The target is a Big-1 domain-containing protein from Gammaproteobacteria.

Target sequence: MLVFKVLNADGSPVKKAKVTVAVTNGGTATALTDRSGFVSSPITGGSHGKVIVNGTEAYEGSLVDLDEVILTA

Starting antibody Fv, numbered sequentially along each chain: VH: QVQLVQSGAEVVKPGASVKVSCKASGYTFTDYFMHWVRQAPGQGLEWIGSIIPKYGVPNYAQKFQGRATLTVDTSISTAYMELSRLRSDDTAVYYCTRRQGHEPEDWDVWGKGTTVTVSS VL: DIVMTQTPLSLSVTPGQPASISCKSSQSLLDNNGINRLSWYLQKPGQSPQSLIYKASNRASGVPDRFSGSGSGTDFTLKISRVEAEDVGVYYCGQDLRKRLTFGSGTKVEIK

Computed backbone of the complex, before any changes:
């Protein structure tokens, strides 16, 4: 289970956002952020992938111990 | 105001286990990572592990993998650190600390520490 | 794990004089968002650690402006422009990348 925060550029949480984690050469999973910006993804394999927030790619890179993703303006 | 209140001092024998508690107040316990750090007498700060309280997901320093167990009880906003197979060099002050967020009001908050003495 | 190397291990400073503490990491502390995940802490005698600087250069609330942090990537510096008696204690740098927290060995600052 991969758990991380999604934040706006100003550090505020991105709430109730649709977050898709797509593992490189692997599966995808989608979940919603909570009021604190936390999202839990059931993805358990793979070390590299993309994070897509409300349809826009917000991150690509290592998923190992990913702690937060900050949206650019 | 944000506070982390830790359980009282412990004197334990080698080979036993200890469980230290850390009760959070003044903020939403499930919104932040909780870390455990210890400090042996006259020594620096040593990270034990962290936990994500909402999900109960722990991470451990390699040194403590298999000996430390981090848990939470979200119904009482309390984090726990259990250390097993205690040795004399586990004598230390054990701190819980909430990690600082991105915003200025999200300061790192440290508990006052729990002294654990391992003595035969 | 990321190793944090802190120098010097101790400083003896005349009151009112500057002090400078170096912290070097074995890996870059820049996260994927361009943020240096480096903090500075002060542990005064008999107390738990308290935050001074976060994100390499931002002062925590209530921290006097004589404290400043600088650096990026692997090399970081804490400066105290004028050391006061209340600044005595052990200073630690720490990093919090990827849900982990590791510390430098500490720098003891004393008044001579």
């Amino acid at each position: 289970m991969l758990v991380f925060k999604v934040l706006n550029a100003d550090g505020s949480p991105v709430k109730k956002a649709k977050v898709t984690v797509a593992v490189t050469n692997g599966g995808t999973a989608t979940a919603l952020t909570d009021r604190s910006g936390f999202v839990s993804s059931p993805i358990t394999g793979g070390s590299h992938g993309k994070v897509i927030v409300n349809g826009t790619e917000a991150y690509e890179g290592s998923l190992v111990d990913l702690d937060e993703v900050i949206l650019t303006a | 105001q944000v506070q982390l209140v830790q359980s009282g001092a412990e004197v334990v024998k080698p080979g036993a286990s200890v469980k230290v508690s850390c009760k959070a107040s003044g903020y939403t316990f499930t919104d932040y990572f909780m870390h455990w750090v210890r400090q042996a007498p006259g020594q620096g700060l040593e990270w034990i592990g962290s936990i994500i309280p909402k999900y109960g997901v722990p991470n451990y320093a390699q040194k403590f993998q298999g000996r430390a167990t981090l848990t939470v009880d979200t119904s009482i906003s309390t984090a726990y650190m259990e250390l097993s197979r205690l040795r004399s060099d586990d004598t230390a002050v054990y701190y819980c600390t909430r990690r600082q967020g991105h915003e200025p009001e999200d300061w790192d908050v440290w508990g006052k520490g729990t002294t654990v003495t391992v003595s035969s | 794990d990321i190793v944090m190397t802190q120098t010097p291990l101790s400083l003896s400073v005349t009151p009112g004089q500057p002090a400078s503490i170096s912290c070097k990491s074995s890996q870059s502390l820049l996260d994927n968002n361009g943020i240096n995940r480096l903090s500075w802490y002060l542990q005064k005698p008999g107390q738990s650690p308290q935050s001074l600087i976060y994100k390499a250069s931002n002062r925590a609330s209530g921290v006097p402006d004589r404290f400043s942090g600088s650096g990026s990537g692997t090399d970081f510096t804490l400066k105290i422009s004028r050391v006061e008696a209340e600044d005595v204690g052990v200073y630690y740098c720490g990093q919090d990348l990827r849900k982990r927290l590791t510390f430098g060995s500490g720098t003891k600052v004393e008044i001579k």

All structures and outcomes here come from computer prediction, and none has been tested experimentally.

## Variant 1

Q: Is heavy-chain R99S + light-chain R37I predicted to bind less well than the reference, the best design so far?

A: Yes, less well, so the starting design remains the reference. Light-chain R37, in CDR-L1, forms salt bridges with target D67 and E68, which isoleucine cannot do. Heavy-chain R99, in CDR-H3, has no stable contact yet. The variant cannot be placed reliably on the target, perhaps because it gives up positive charge against an acidic surface.

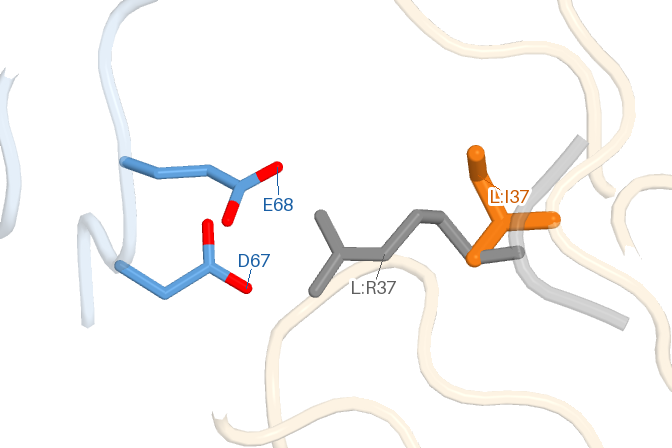
Light-chain R37I, overlaid on the reference pose near target D67 and E68, with the old side chain gray, the new one orange and target residues blue. Dashes in these pictures mark polar contacts in a single prediction; the discussion ignores those that don't recur across predictions.

## Variant 2

Q: Does light-chain L97I + R98N leave the target bound more firmly in the model?

A: No, less firmly. In CDR-L3, L97 only grazes target D67, but R98 hydrogen-bonds to target Y59 and the backbone of S62 and V64, and lies against D65 and L66. Asparagine is probably too short to span these residues, though no dependable pose emerges to show it.

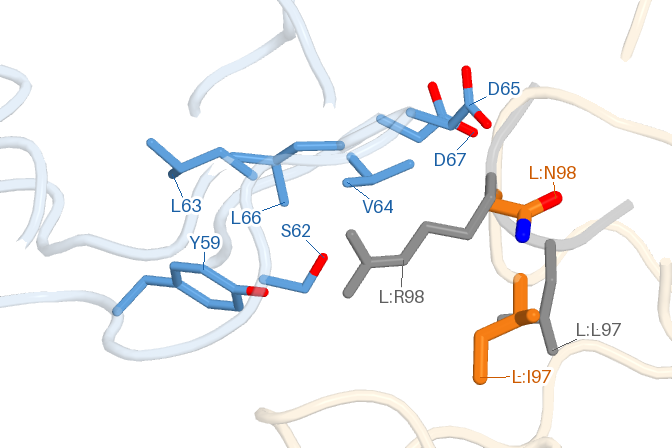
Light-chain L97I + R98N with target Y59 and S62 through D67.

## Variant 3

Q: Is predicted binding diminished by heavy-chain D108A?

A: No, it is greatly enhanced, and this variant becomes the reference. Neither side chain at this CDR-H3 position holds a contact with the target, but others rearrange. Heavy-chain R99 gains a salt bridge to target D67, heavy-chain F33 packs against D67, and light-chain R100 meets target D65, while light-chain R37 loses its salt bridges. Removing the aspartate may free R99 to pair with the target.

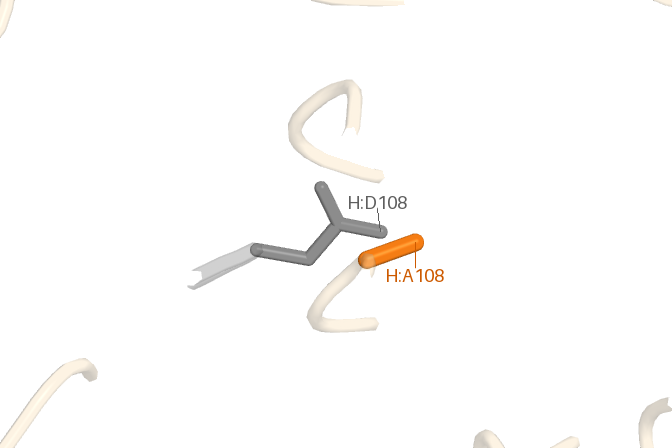
Heavy-chain D108A, with no target residue close enough to draw.

## Variant 4

Q: Is heavy-chain I52V + E103L expected to bind less well than the reference?

A: No, it is predicted to bind better, and both edits carry forward. In CDR-H2, valine keeps isoleucine's contacts with target V3 and F38. In CDR-H3, leucine settles against target G11 and S12, where glutamate had no lasting contact. That added packing is a plausible explanation, although the edits are not tested separately.

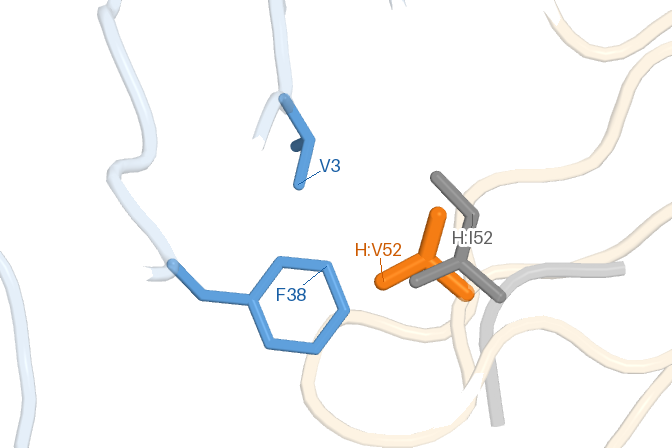
Heavy-chain I52V beside target V3 and F38.

## Variant 5

Q: Does heavy-chain T30I give a firmer predicted hold on the target?

A: No, a weaker one. Both side chains at this CDR-H1 position only brush target F38. Next door, heavy-chain D31 loses its salt bridge to target R35 and its packing on S36, so the larger, nonpolar residue may disturb the loop.

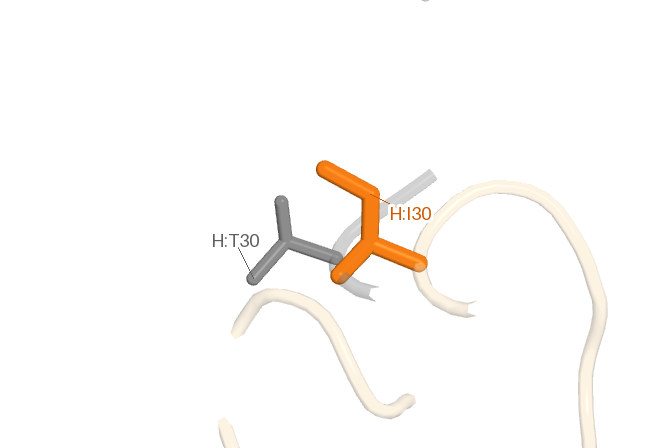
Heavy-chain T30I, with no target residue in drawing range.

## Variant 6

Q: Is modelled binding diminished by light-chain R37P + R100L?

A: Yes, greatly. In the current reference, R37 again pairs with target E68, and R100 in CDR-L3 forms a salt bridge with target D65. Neither replacement keeps a contact. Losing positive charge at this acidic patch probably hurts, and proline may also strain the backbone.

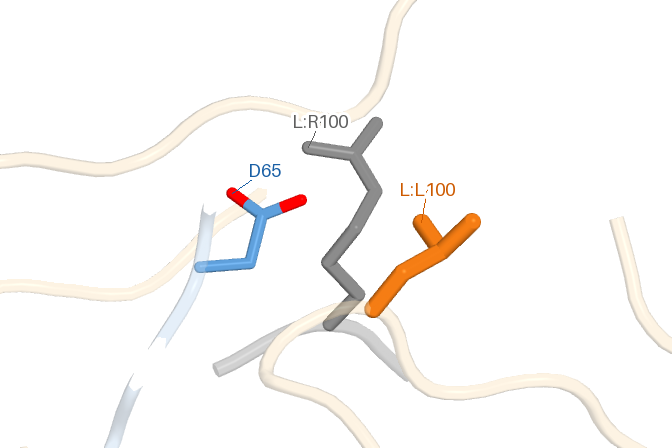
Light-chain R100L beside target D65.

## Variant 7

Q: Is heavy-chain Q100E + light-chain D96G predicted to bind less well?

A: Yes, much less well. The heavy-chain position, in CDR-H3, stays out of contact, and the light-chain one, in CDR-L3, skims target D67 either way. Elsewhere some contacts form, while heavy-chain D31 lets go of target R35 and S36. The edited residues' own contacts do not explain so large a drop.

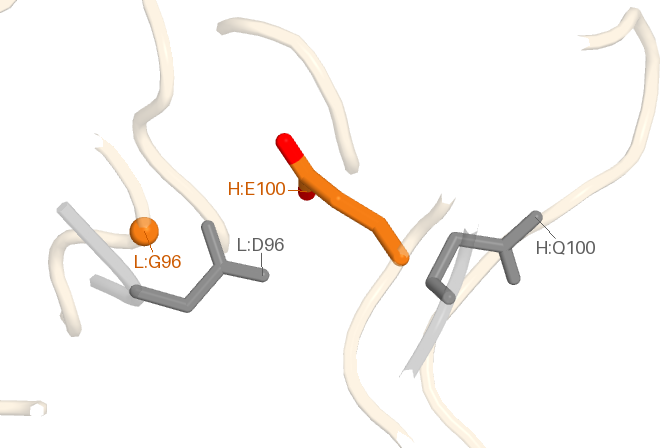
Heavy-chain Q100E + light-chain D96G, with no target residue near enough to show.

## Variant 8

Q: Does heavy-chain E105T leave the target more firmly bound in the prediction?

A: No, less firmly. This CDR-H3 position has no consistent target contact before or after. Yet heavy-chain D31 loses target R35 and S36, and heavy-chain K54 stops packing on target D34. The link is unclear, but removing an acid does not always help.

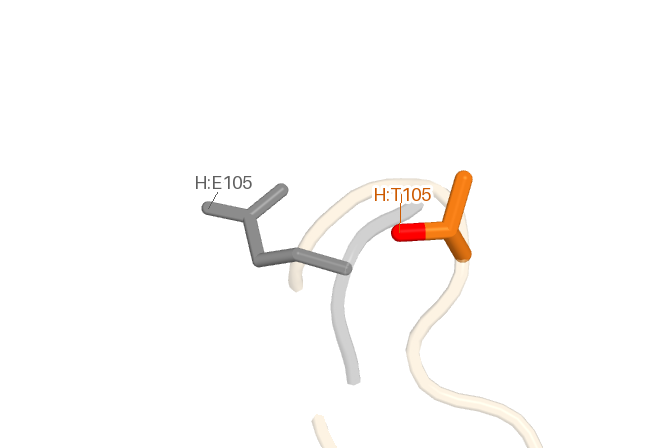
Heavy-chain E105T, with the reference overlaid on the new pose and no target residue in range.

## Variant 9

Q: Is predicted binding diminished by heavy-chain Y32Q + light-chain R98I?

A: Yes, sharply. Heavy-chain position 32, in CDR-H1, stays at the fringe near target F38. Light-chain I98 retains only packing on target D65, and its hydrocarbon side chain cannot replace arginine's hydrogen bonds to target Y59, S62 and V64. That is the likelier cause, though Y32Q may contribute.

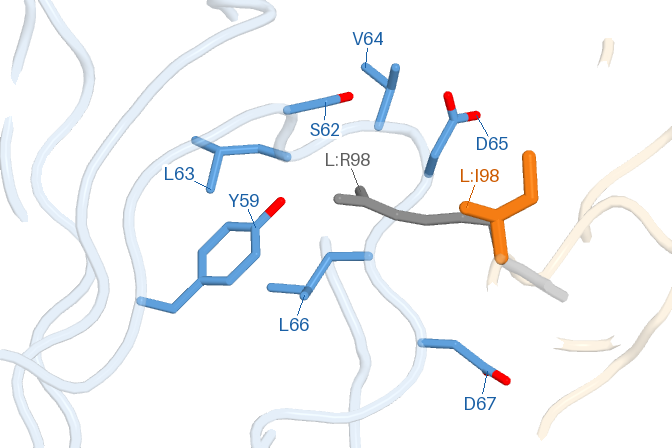
Light-chain R98I with target Y59 and S62 through D67.

## Variant 10

Q: Is heavy-chain V52G + R99Q expected to bind less well than the reference?

A: Yes, far less well, and its position on the target is uncertain. Glycine removes the side chain resting on target V3 and F38. Glutamine removes the charge that by now pairs with target D67 and E68. Either loss could be responsible.

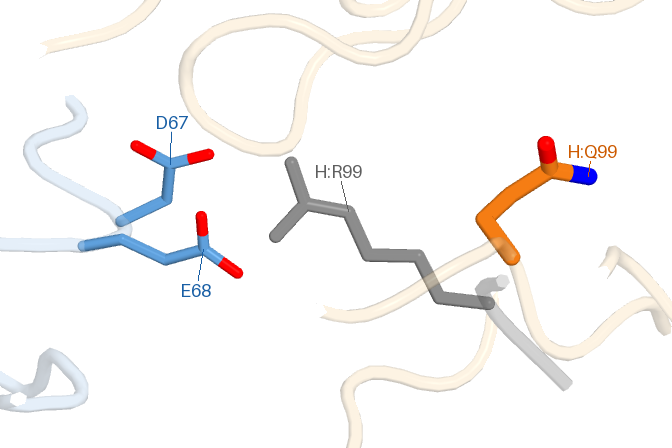
Heavy-chain R99Q, overlaid on the reference pose near target D67 and E68.

## Variant 11

Q: Does heavy-chain F33H + K54R hold the target more firmly in the model?

A: No, about as firmly, so the reference stays. In CDR-H1, histidine keeps phenylalanine's packing on target F38 but loses K5 and D67. In CDR-H2, arginine preserves the salt bridge to target D34 while approaching the like-charged target R35. New hydrogen bonds, including one from heavy-chain Y55 to target D34, may offset these costs.

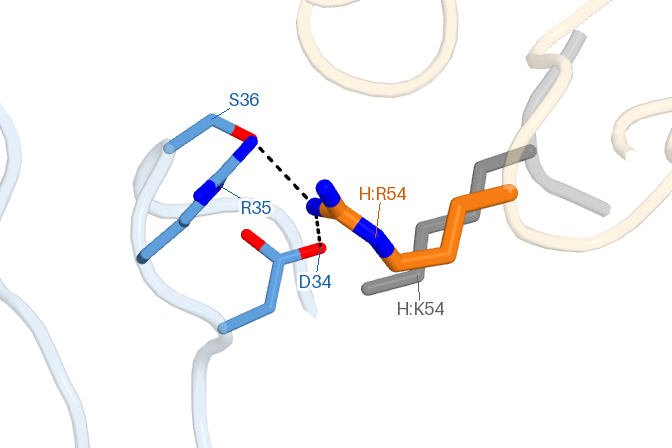
Heavy-chain K54R beside target D34, R35 and S36.

## Variant 12

Q: Is computed binding diminished by light-chain R98N alone?

A: Yes, it is diminished. Asparagine touches only target D65, giving up the hydrogen bonds to Y59 and the loop backbone. Heavy-chain F33 and R99 also stop packing on target D67. This single edit shows that light-chain R98 matters, probably through its long reach and hydrogen-bonding tip.

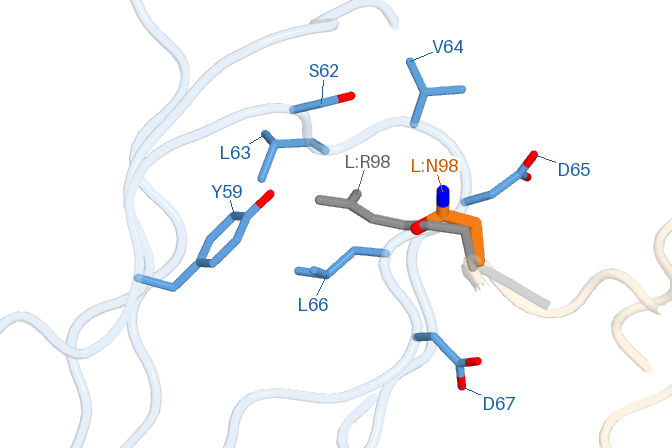
Light-chain R98N with target Y59 and S62 through D67.

## Variant 13

Q: Is heavy-chain F33M + L103D predicted to bind less well?

A: Yes, less well. The F33 ring lies against target K5, F38 and D67, whereas flexible methionine only grazes D67. Aspartate gives up leucine's packing on target G11 and S12 and adds negative charge facing an acidic target. Both edits may share the cost.

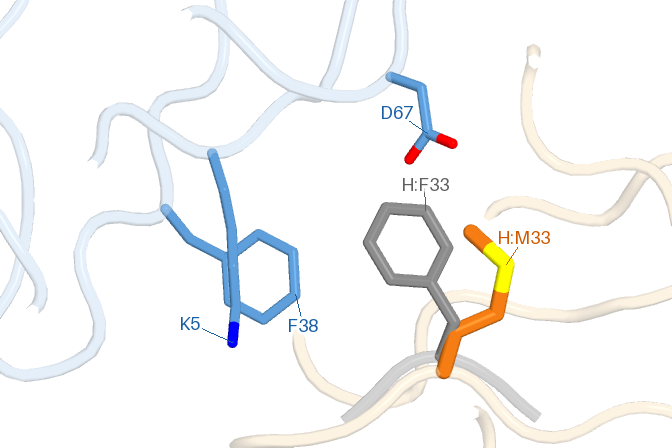
Heavy-chain F33M with target K5, F38 and D67.

## Variant 14

Q: Does heavy-chain V52M + light-chain R98M make the predicted grip firmer?

A: No, it makes it weaker. Heavy-chain M52 still covers target V3 and F38, but light-chain M98 keeps only target D65. Methionine is long, yet uncharged and unable to donate side-chain hydrogen bonds, which suggests that length alone cannot replace R98.

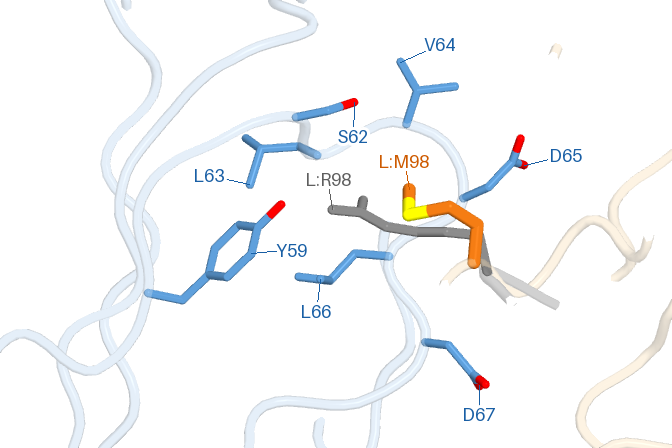
Light-chain R98M with target Y59 and S62 through D67.

## Variant 15

Q: Is predicted binding diminished by heavy-chain L103S + light-chain R98N?

A: Yes, greatly. Light-chain N98 again keeps only target D65, and the small heavy-chain serine loses target G11 and S12. The drop is larger than with R98N alone, which supports a contribution from leucine's packing.

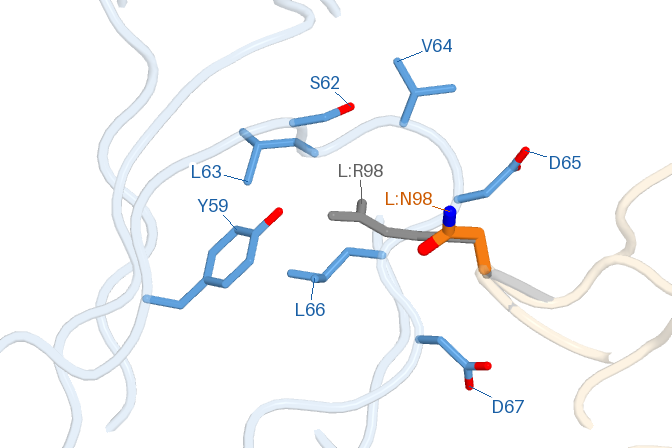
Light-chain R98N in this double edit, with target Y59 and S62 through D67.

## Variant 16

Q: Is heavy-chain W107F + light-chain D31N expected to bind less well than the reference?

A: No, it is predicted to bind better and becomes the reference. Neither aromatic residue at the CDR-H3 position has a regular target contact. In CDR-L1, D31 sits close to the like-charged target E68, while neutral asparagine lightly touches target I70. Relief of that repulsion may outweigh the lost salt bridge between heavy-chain R99 and target E68, though W107F could also help indirectly.

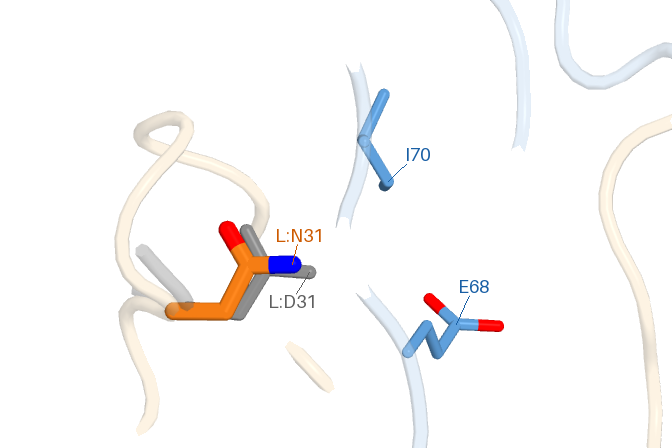
Light-chain D31N beside target E68 and I70.

## Variant 17

Q: Does light-chain N31D + R100F leave the target bound more firmly in the model?

A: No, far less firmly. Position 31 still brushes target I70 but regains its negative charge. Phenylalanine packs on target D65 as arginine does, with no positive charge to complement it. Light-chain N33 also loses its hydrogen bond to the target I70 backbone. Both edits plausibly worsen the charge match.

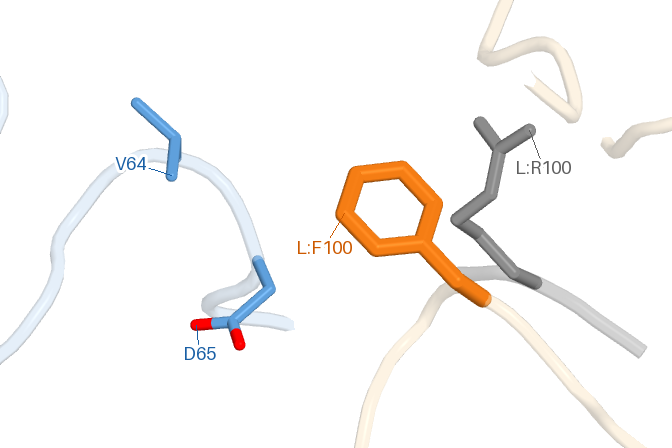
Light-chain R100F beside target V64 and D65.

## What the predictions favor

The best design is variant 16, carrying heavy-chain I52V + E103L + W107F + D108A and light-chain D31N. It has a confidently modelled interface and is predicted to bind far better than the starting design.

Final sequence: VH: QVQLVQSGAEVVKPGASVKVSCKASGYTFTDYFMHWVRQAPGQGLEWIGSIVPKYGVPNYAQKFQGRATLTVDTSISTAYMELSRLRSDDTAVYYCTRRQGHLPEDFAVWGKGTTVTVSS VL: DIVMTQTPLSLSVTPGQPASISCKSSQSLLNNNGINRLSWYLQKPGQSPQSLIYKASNRASGVPDRFSGSGSGTDFTLKISRVEAEDVGVYYCGQDLRKRLTFGSGTKVEIK

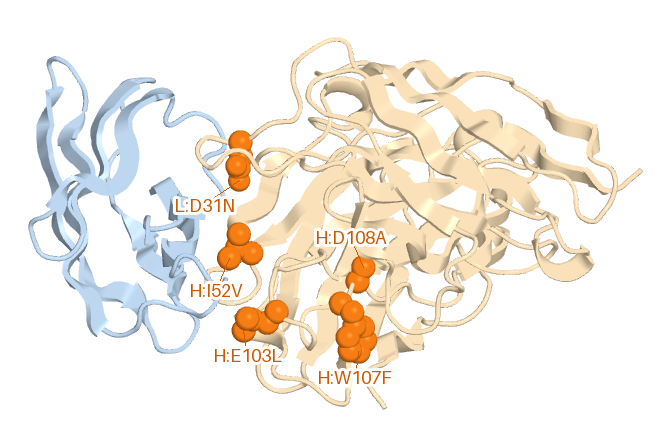
The final complex, with the target pale blue, the binder pale orange and side chains that differ from the start as orange spheres.

The predictions favor positive charge and hydrogen-bond donors along the target's acidic stretch of D65, D67 and E68. Light-chain R98 has the clearest support, reaching target Y59 and the S62 and V64 backbone as asparagine, isoleucine and methionine do not. Light-chain K99 and R100 lie against target D65, heavy-chain R99 pairs with D67, and heavy-chain H102 hydrogen-bonds to E68.

Target V3 and F38 suit nonpolar and aromatic partners: heavy-chain F33, V52 and Y55. Leucine at heavy-chain 103 adds packing on target G11 and S12, while heavy-chain K54 and D31 supply opposite charges for target D34 and R35.

The models also prefer alanine to aspartate at heavy-chain 108 and, less certainly, a neutral residue at light-chain 31. They disfavor replacing the arginines around the acidic patch, adding acids near it, or trading the packing residues for small ones, though much of that evidence comes from paired edits. Even positions with little target contact, such as heavy-chain T30 and E105, can lower predicted binding when changed.